# Editing a nanobody against phosphoglycolate phosphatase

The target was phosphoglycolate phosphatase from a Halobacteriovoraceae bacterium.

Target sequence: MNIKYLQAIVFDLDGTLVDSRLDFDKMRRDLGFPPGVPILEHLSLQEDENYIKKCNQIICEHEENGVQVATLMPGVHKLLEIIKIKGLKTGILTRNNSNVTRLTLEKFKLKFDVVYSREDCRPKPHPEGLLRMAKNWEVKPENMLYIGDFLFDLETAKNAKAKSCLYLNSKNHELKSQADYVLESYDILIKSLSL

Starting nanobody, numbered sequentially along the chain: QVQLVESGGGLVQAGGSLRLSCAASGFSIIFKNAYWYRQAPGKEREWVAAITSAAGLTRYADSVKGRFTISRDNAKNTVYLQMNSLKPEDTAVYYCNVREFIGLVVKAEYWGQGTQVTVSA

Computed backbone of the complex, before any changes:
């Protein structure tokens, strides 16, 4: 991993820094959505404003309950400490809503220079969130690293002309070739930054 | 200068096919959802089909499932509706609609002027 010119690291939240253990199959059943369907994308195709609001409430309740059972990925506190020592900017760009994001960060005592949640930007893979961070920090996008676990995270980095990093899990091995970097654990990144 | 322009409508016999196009100019459809609506004489406008900006997720009204296919070509900045096995009750003005979201809120919405589709018995 070539981090020589790195000035900023941005993270997705769920699946990257924390494991919310959301039961998406149960969420789809509670919503009346087809099995396996991408939930937010399916919701964006609906027409009835009252139905959309009811669905959003159900989603938010699931996400809030997920904070209760969430766990932190190994090495996150140590990683963030080293990033601070190195003087790098840090950010969150997540599809979680703002309340769930705030509660999760409070639960695990995490602090970032910039936090963008669902309500702040056009949704991933739109590059707006990363480009706004780059502009605010006066950092070239190519000197930013975006770490996520899903296709939309990798596409967001590409669309912003930033570097992408896949946080590897049991379900996303097919995405490895689409990322500039792959992390099996934060220990590898910690070691690279410590040099 | 910002517009959506539908084309490909016309007169067709029942059982026939048409392909509608919706070309965007002055803005990009990348990152925006696209929709087709139709309005028959004396009726309210009804939703027909939709496609997401990402993932290519599609949704269809029950009356057109299996007969109509929505698609998009982001490089050509164009949305399509392939209409097969057309019926007289498909006769309507067809409208293209494009939406952009922040969260669940529609931040921008564009409508075309419509194209007439007439299906004779």
């Amino acid at each position: 991993m070539n981090i020589k010119y790195l000035q900023a690291i941005v993270f997705d939240l769920d699946g990257t820094l924390v494991d919310s253990r959301l039961d998406f199959d149960k969420m789809r059943r509670d919503l009346g959505f087809p099995p396996g369907v991408p939930i937010l994308e399916h919701l964006s195709l609906q027409e009835d404003e009252n139905y959309i609001k009811k669905c959003n409430q159900i989603i938010c309740e699931h996400e809030e309950n997920g904070v209760q059972v969430a766990t932190l990925m190994p090495g996150v506190h140590k990683l963030l400490e080293i990033i601070k020592i190195k003087g790098l900017k840090t950010g969150i760009l997540t599809r979680n809503n703002s309340n769930v994001t705030r509660l999760t960060l409070e639960k695990f005592k995490l602090k970032f220079d910039v936090v963008y949640s669902r309500e702040d930007c056009r949704p991933k893979p739109h590059p707006e969130g990363l480009l706004r961070m780059a502009k605010n920090w006066e950092v070239k996008p190519e000197n930013m690293l975006y770490i996520g676990d899903f296709l939309f995270d990798l596409e967001t980095a590409k669309n912003a002309k930033a570097k992408s990093c896949l946080y590897l899990n049991s379900k996303n091995h097919e995405l490895k070739s689409q990322a500039d970097y792959v992390l099996e654990s934060y220990d590898i990144l910690i070691k690279s930054l410590s040099l | 200068q910002v517009q959506l322009v539908e084309s490909g409508g016309g007169l067709v016999q029942a059982g026939g096919s048409l392909r509608l196009s919706c070309a965007a100019s002055g803005f990009s459809i990348i990152f925006k959802n696209a929709y087709w609506y139709r309005q028959a004489p004396g009726k309210e406008r009804e939703w027909v089909a939709a496609i997401t900006s990402a993932a290519g997720l599609t949704r269809y009204a029950d009356s057109v499932k299996g007969r109509f296919t929505i698609s998009r070509d982001n490089a050509k900045n164009t949305v399509y509706l392939q209409m097969n096995s057309l019926k007289p009750e498909d006769t309507a003005v067809y409208y293209c609609n494009v939406r952009e979201f922040i969260g669940l809120v529609v931040k921008a919405e564009y409508w075309g002027q419509g194209t007439q589709v007439t299906v004779s018995a």

All structures and binding effects here are computed predictions, not measurements.

1. The first mutant carried F101D, and its predicted binding was severely impaired. In the binder's CDR3, Phe101 had rested against the target's Ser44; with aspartate, no reliable complex emerged. Perhaps a small, charged side chain could not replace the ring's nonpolar surface.

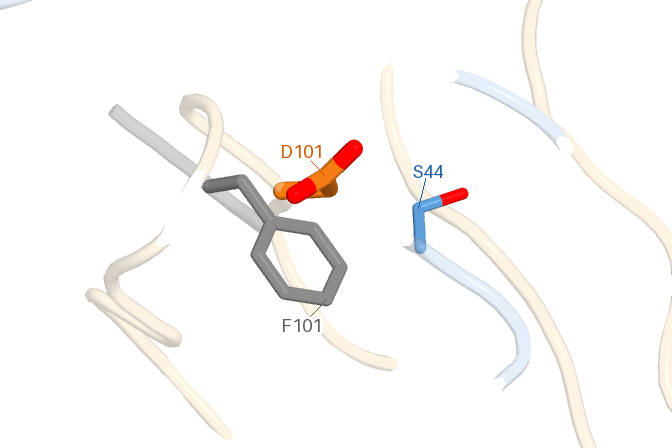
F101D, laid onto the earlier pose, beside target Ser44, with the old side chain gray, the new orange and target residues blue. Dashes in these pictures mark polar contacts in a single prediction; a bond that most other predictions lack is treated as absent in the text.

2. The mutant with F31Q and L104D was expected to bind far less tightly than the best design so far. Phe31 in CDR1 had covered the target's Pro125, His126 and Pro127, while Leu104 in CDR3 met its Leu43 and Asn56. With both greasy side chains made polar, the binder could not be placed with confidence.

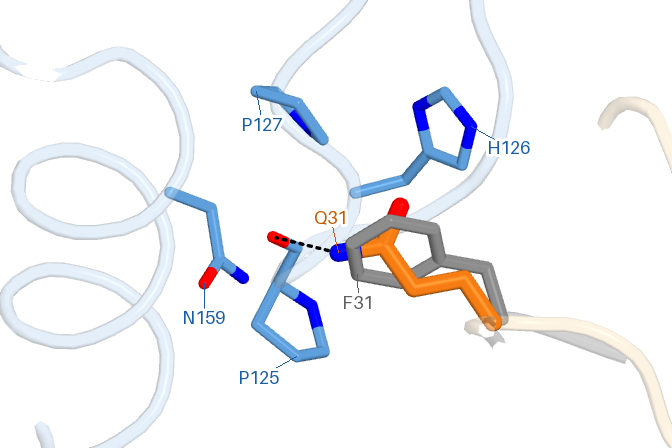
F31Q with target Pro125, His126, Pro127 and Asn159.

3. F31Q alone made a much poorer predicted binder, again without a dependable pose. This edit was therefore enough to explain the previous result. Proline and histidine rings make good partners for an aromatic face, which glutamine lacks.

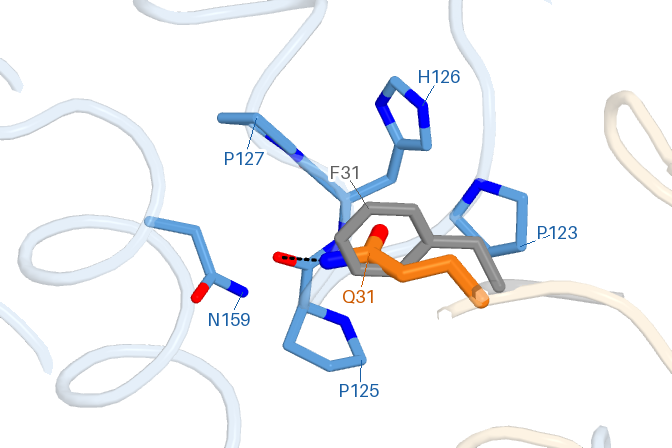
F31Q beside target Pro123, Pro125, His126, Pro127 and Asn159.

4. With A54S and E100D, predicted binding improved, and both edits were carried forward. In CDR2, Ala54 had touched the target's Pro125 and Phe152; serine kept only Pro125. In CDR3, Asp100 preserved the salt bridge that glutamate had made to the target's Arg122. A shorter acid may hold that bridge with less flexibility, but neither edit was tested alone.

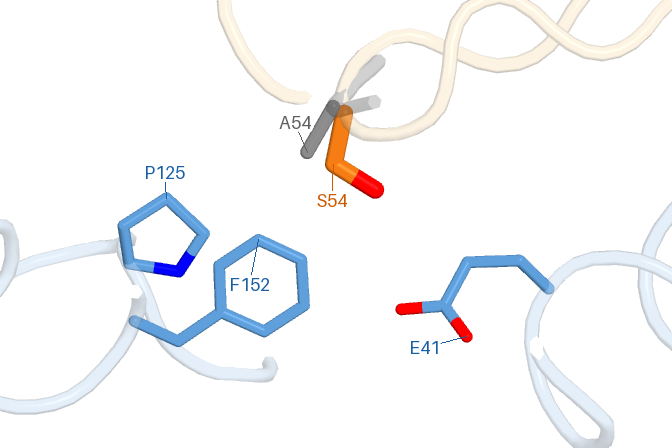
A54S with target Glu41, Pro125 and Phe152.

5. The S54R and R99K mutant was expected to bind less tightly than the best design so far. Where Ser54 had sat against the target's Pro125, arginine only grazed Pro125 and Glu155. In CDR3, Lys99 lost Arg99's salt bridge to the target's Glu47, suggesting that charge without arginine's reach was insufficient, though either edit could have been responsible.

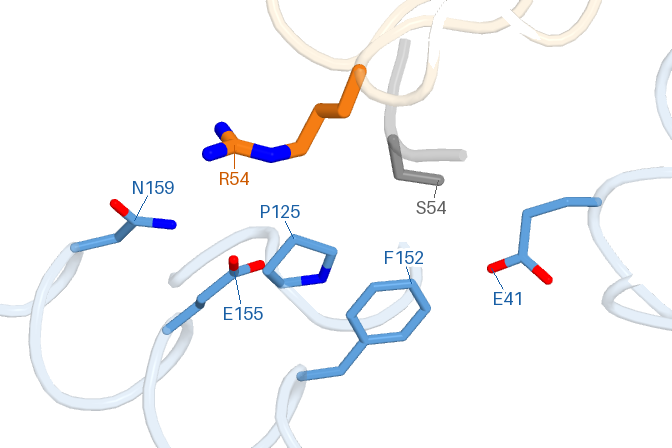
S54R with target Glu41, Pro125, Phe152, Glu155 and Asn159.

6. Together, D100E and I102R made a far poorer predicted binder. The restored Glu100 still bridged to the target's Arg122. Ile102 in CDR3 had lain against the target's Cys121 and Arg122; arginine kept Cys121 and hydrogen-bonded to the Glu119 backbone, but left Arg122. Like charges may have repelled, although undoing E100D could also have contributed.

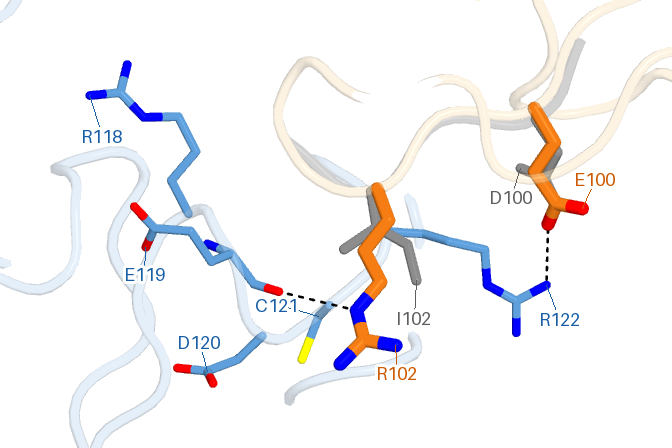
I102R and D100E beside target Arg118, Glu119, Asp120, Cys121 and Arg122.

7. Modelled binding was impaired by F101L. Both side chains only brushed the target's Ser44, Arg122 and Pro123 in this comparison, but the binder's Gly103 lost its backbone hydrogen bond to the target's Arg118. The ring may help shape CDR3 in a way leucine cannot.

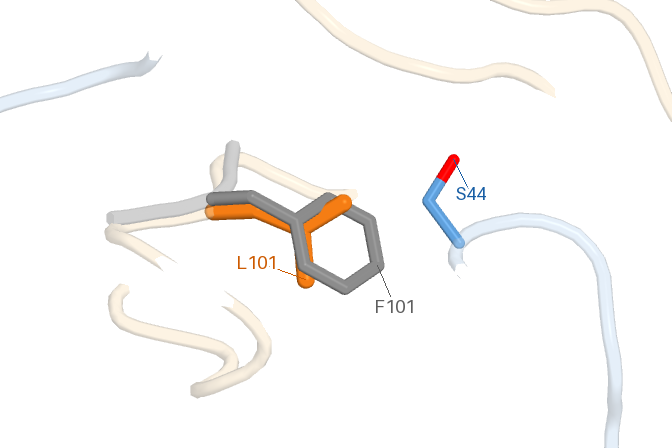
F101L beside target Ser44.

8. The mutant combining D100W and L104S was predicted to bind much less tightly, and yielded no trustworthy complex. Tryptophan removed the charge that paired with the target's Arg122, while serine removed the bulk that met its Leu43 and Asn56. Either loss could have unseated CDR3.

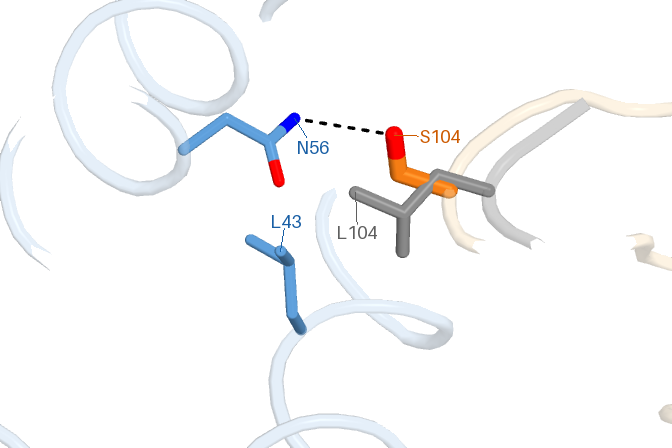
L104S with target Leu43 and Asn56.

9. T52L made the nanobody a much poorer predicted binder. Thr52 in CDR2 had fitted against the target's Glu41 and Leu45, whereas leucine left the pose uncertain. The larger side chain probably crowded this helical surface.

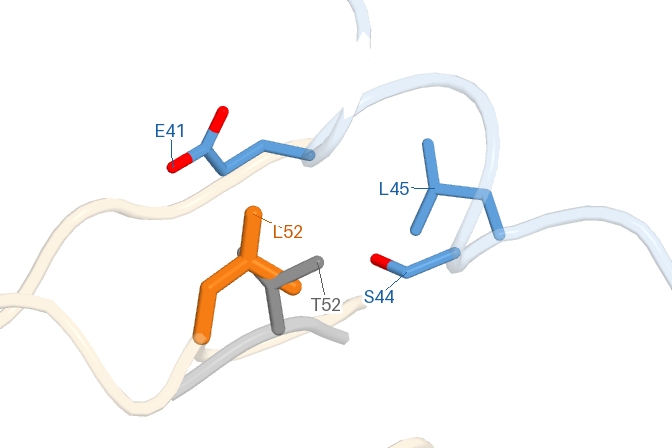
T52L with target Glu41, Ser44 and Leu45.

10. With I30T and A55G, computed binding improved, and both edits were kept. Position 30 in CDR1 made no lasting contact before or after. In CDR2, Gly55 gave up alanine's contact with the target's Glu41, as did the binder's Thr52, while framework Trp47 gained a hydrogen bond to the target's Glu47. Glycine may have relaxed the loop, but the contacts did not clearly explain the gain.

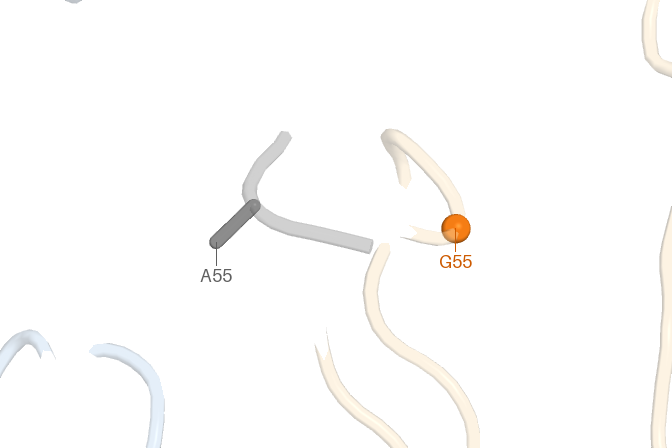
A55G, with the old binder laid onto the new pose and no target residue close enough to draw.

11. The R59W and R99Y mutant was expected to bind far less tightly than the best design so far. Arg59 in CDR2 had lain along the target's His42, Leu45 and Gln46, hydrogen-bonding to Gln46 and the Leu45 backbone. Arg99 had paired with the target's Glu47. Neutral rings presumably could not reproduce these interactions, and no convincing pose remained.

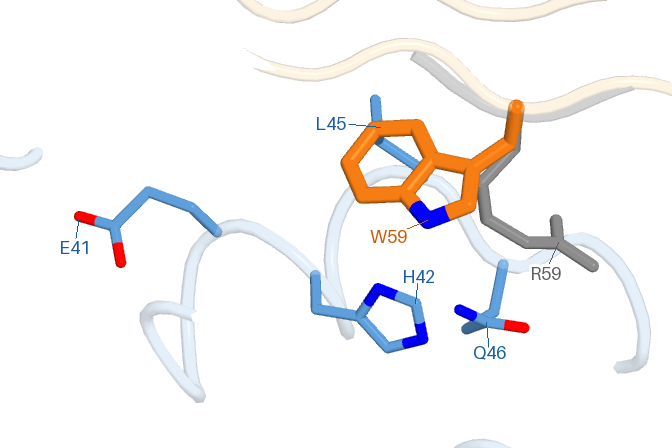
R59W, laid onto the earlier pose, with target Glu41, His42, Leu45 and Gln46.

12. R59E with G103R made a far poorer predicted binder. Glu59 hydrogen-bonded to the target's His42 but lost arginine's bonds to Leu45 and Gln46. In CDR3, Arg103 touched the target's Glu119 but lost glycine's backbone bond to Arg118. The binder's Trp47 also left the target's Glu47, and Asp100 sat less closely against Arg122, suggesting a wider disturbance.

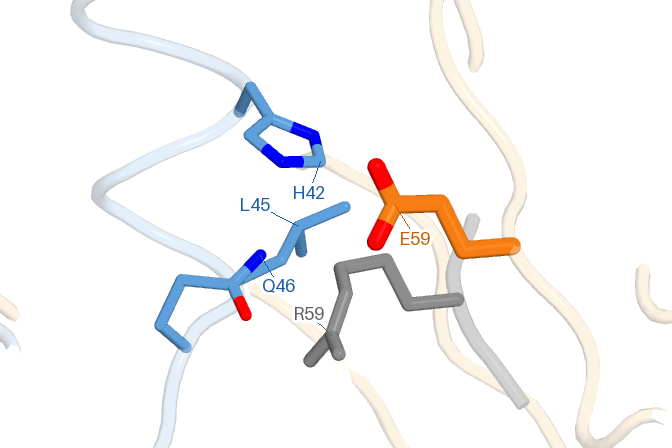
R59E with target His42, Leu45 and Gln46.

13. Predicted binding was impaired with F101Y. Phenylalanine had rested on the target's Ser44; tyrosine only skimmed Ser44, Arg122 and Pro123, and the binder's Trp47 lost its hydrogen bond. Since aspartate and leucine had also fared worse, this spot seemed to prefer an aromatic ring with no polar group.

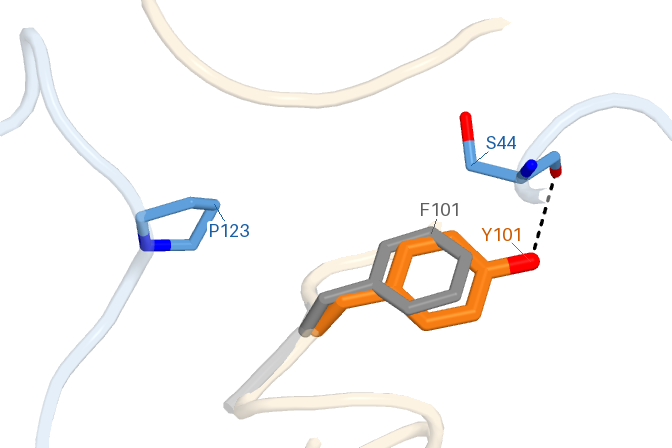
F101Y with target Ser44 and Pro123.

14. The mutant with L57K and D100N was predicted to bind much less tightly, with no reliable placement on the target. Leu57 in CDR2 had nestled among the target's Val37, Glu41, His42 and Leu45, and lysine brought charge to that partly greasy patch. Asparagine, meanwhile, could not form Asp100's salt bridge to the target's Arg122. Both were plausible costs.

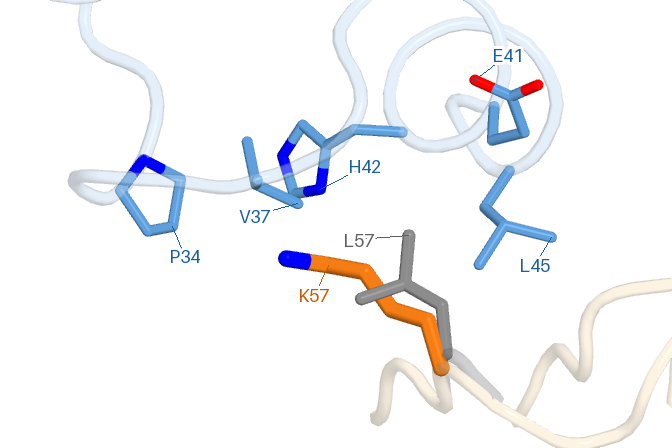
L57K, laid onto the earlier pose, with target Pro34, Val37, Glu41, His42 and Leu45.

15. I51V and L104P together made a poorer predicted binder. Position 51 in CDR2 stayed at the fringe of the target's Leu45. Pro104 met the target's Arg118 in place of leucine's partners, Leu40, Leu43 and Asn56, and the binder's Trp47 lost its hydrogen bond. Losing leucine's hydrophobic contacts seemed the likelier cause, though it was not isolated.

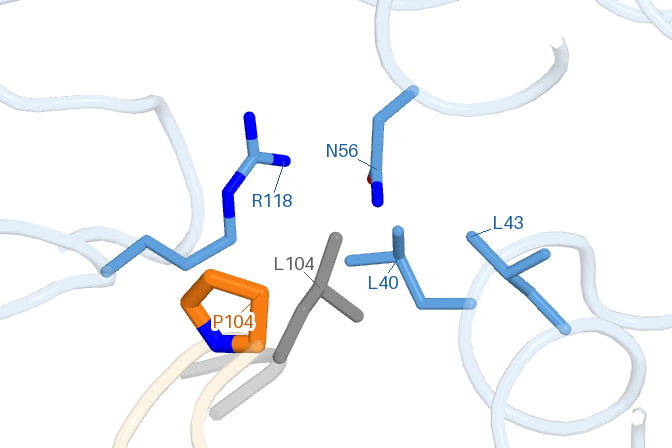
L104P with target Leu40, Leu43, Asn56 and Arg118.

16. With T52S and V106P, modelled binding was impaired. Ser52 met the target's Leu45 as threonine had, and position 106 in CDR3 had no steady partner either way. Elsewhere, the binder's Phe101 drew back from the target's Ser44, and Trp47 lost its hydrogen bond. Proline may have reshaped the loop, or threonine's methyl group may have mattered.

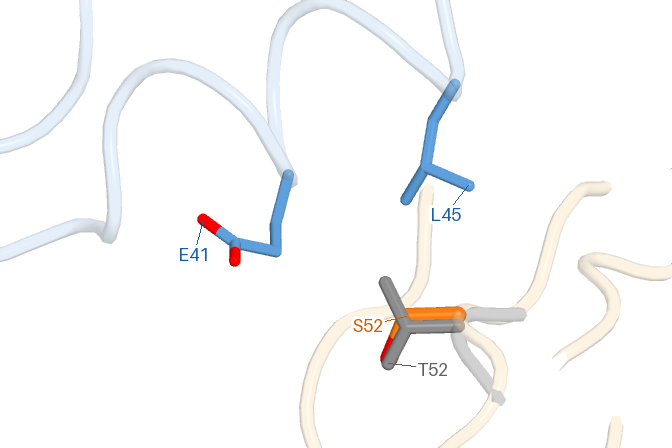
T52S with target Glu41 and Leu45.

17. The A108E mutant was expected to bind more tightly than the best design so far, and was kept. Ala108 in CDR3 had made no lasting contact; glutamate joined Asp100 in salt-bridging the target's Arg122, probably explaining the gain. The binder's Ile102 also reached the target's Asp120, and Leu104 traded Leu43 for Ile52. Trp47 lost its hydrogen bond here too, so that bond appeared dispensable.

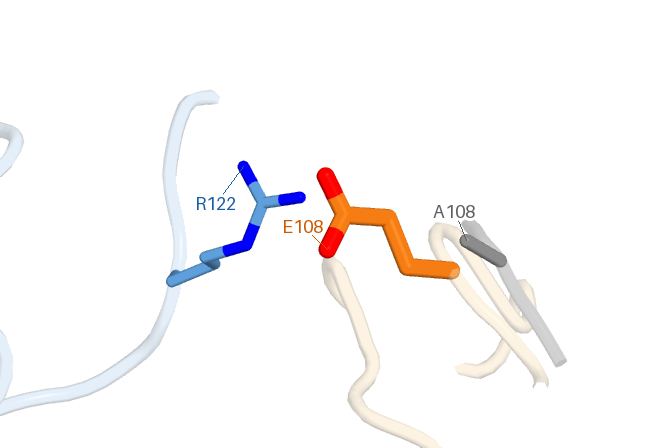
A108E with target Arg122.

That mutant was the best overall. It combined I30T, A54S, A55G, E100D and A108E, had a confidently modelled interface, and was predicted to bind far better than the starting nanobody.

Final sequence: QVQLVESGGGLVQAGGSLRLSCAASGFSITFKNAYWYRQAPGKEREWVAAITSSGGLTRYADSVKGRFTISRDNAKNTVYLQMNSLKPEDTAVYYCNVRDFIGLVVKEEYWGQGTQVTVSA

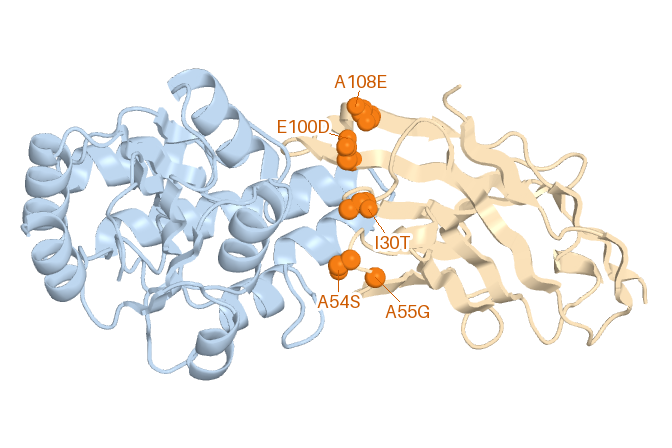
The final complex, with the target pale blue, the binder pale orange and side chains changed from the start as orange spheres.

For this target, the predictions favored charge pairing at either end of the site: the binder's Asp100 and Glu108 with the target's Arg122, and the binder's Arg99 with the target's Glu47, which framework Tyr37 also hydrogen-bonded. Along the target's helix around Ser44 and Leu45, they favored hydrogen bonds from the binder's Asn33, Tyr35 and Arg59, a compact threonine at 52, and hydrophobic leucine at 57.

They also favored phenylalanine at binder position 31, over the target's Pro125 to Pro127, and at 101, along with aliphatic Ile102 and Leu104 and a glycine at 103 bonded to the target's Arg118 backbone. The clearest things to avoid were replacing either phenylalanine and enlarging position 52. Evidence from paired edits also argued against removing the acid at 100, replacing Arg59 or Arg99, and putting charge at 57 or 102.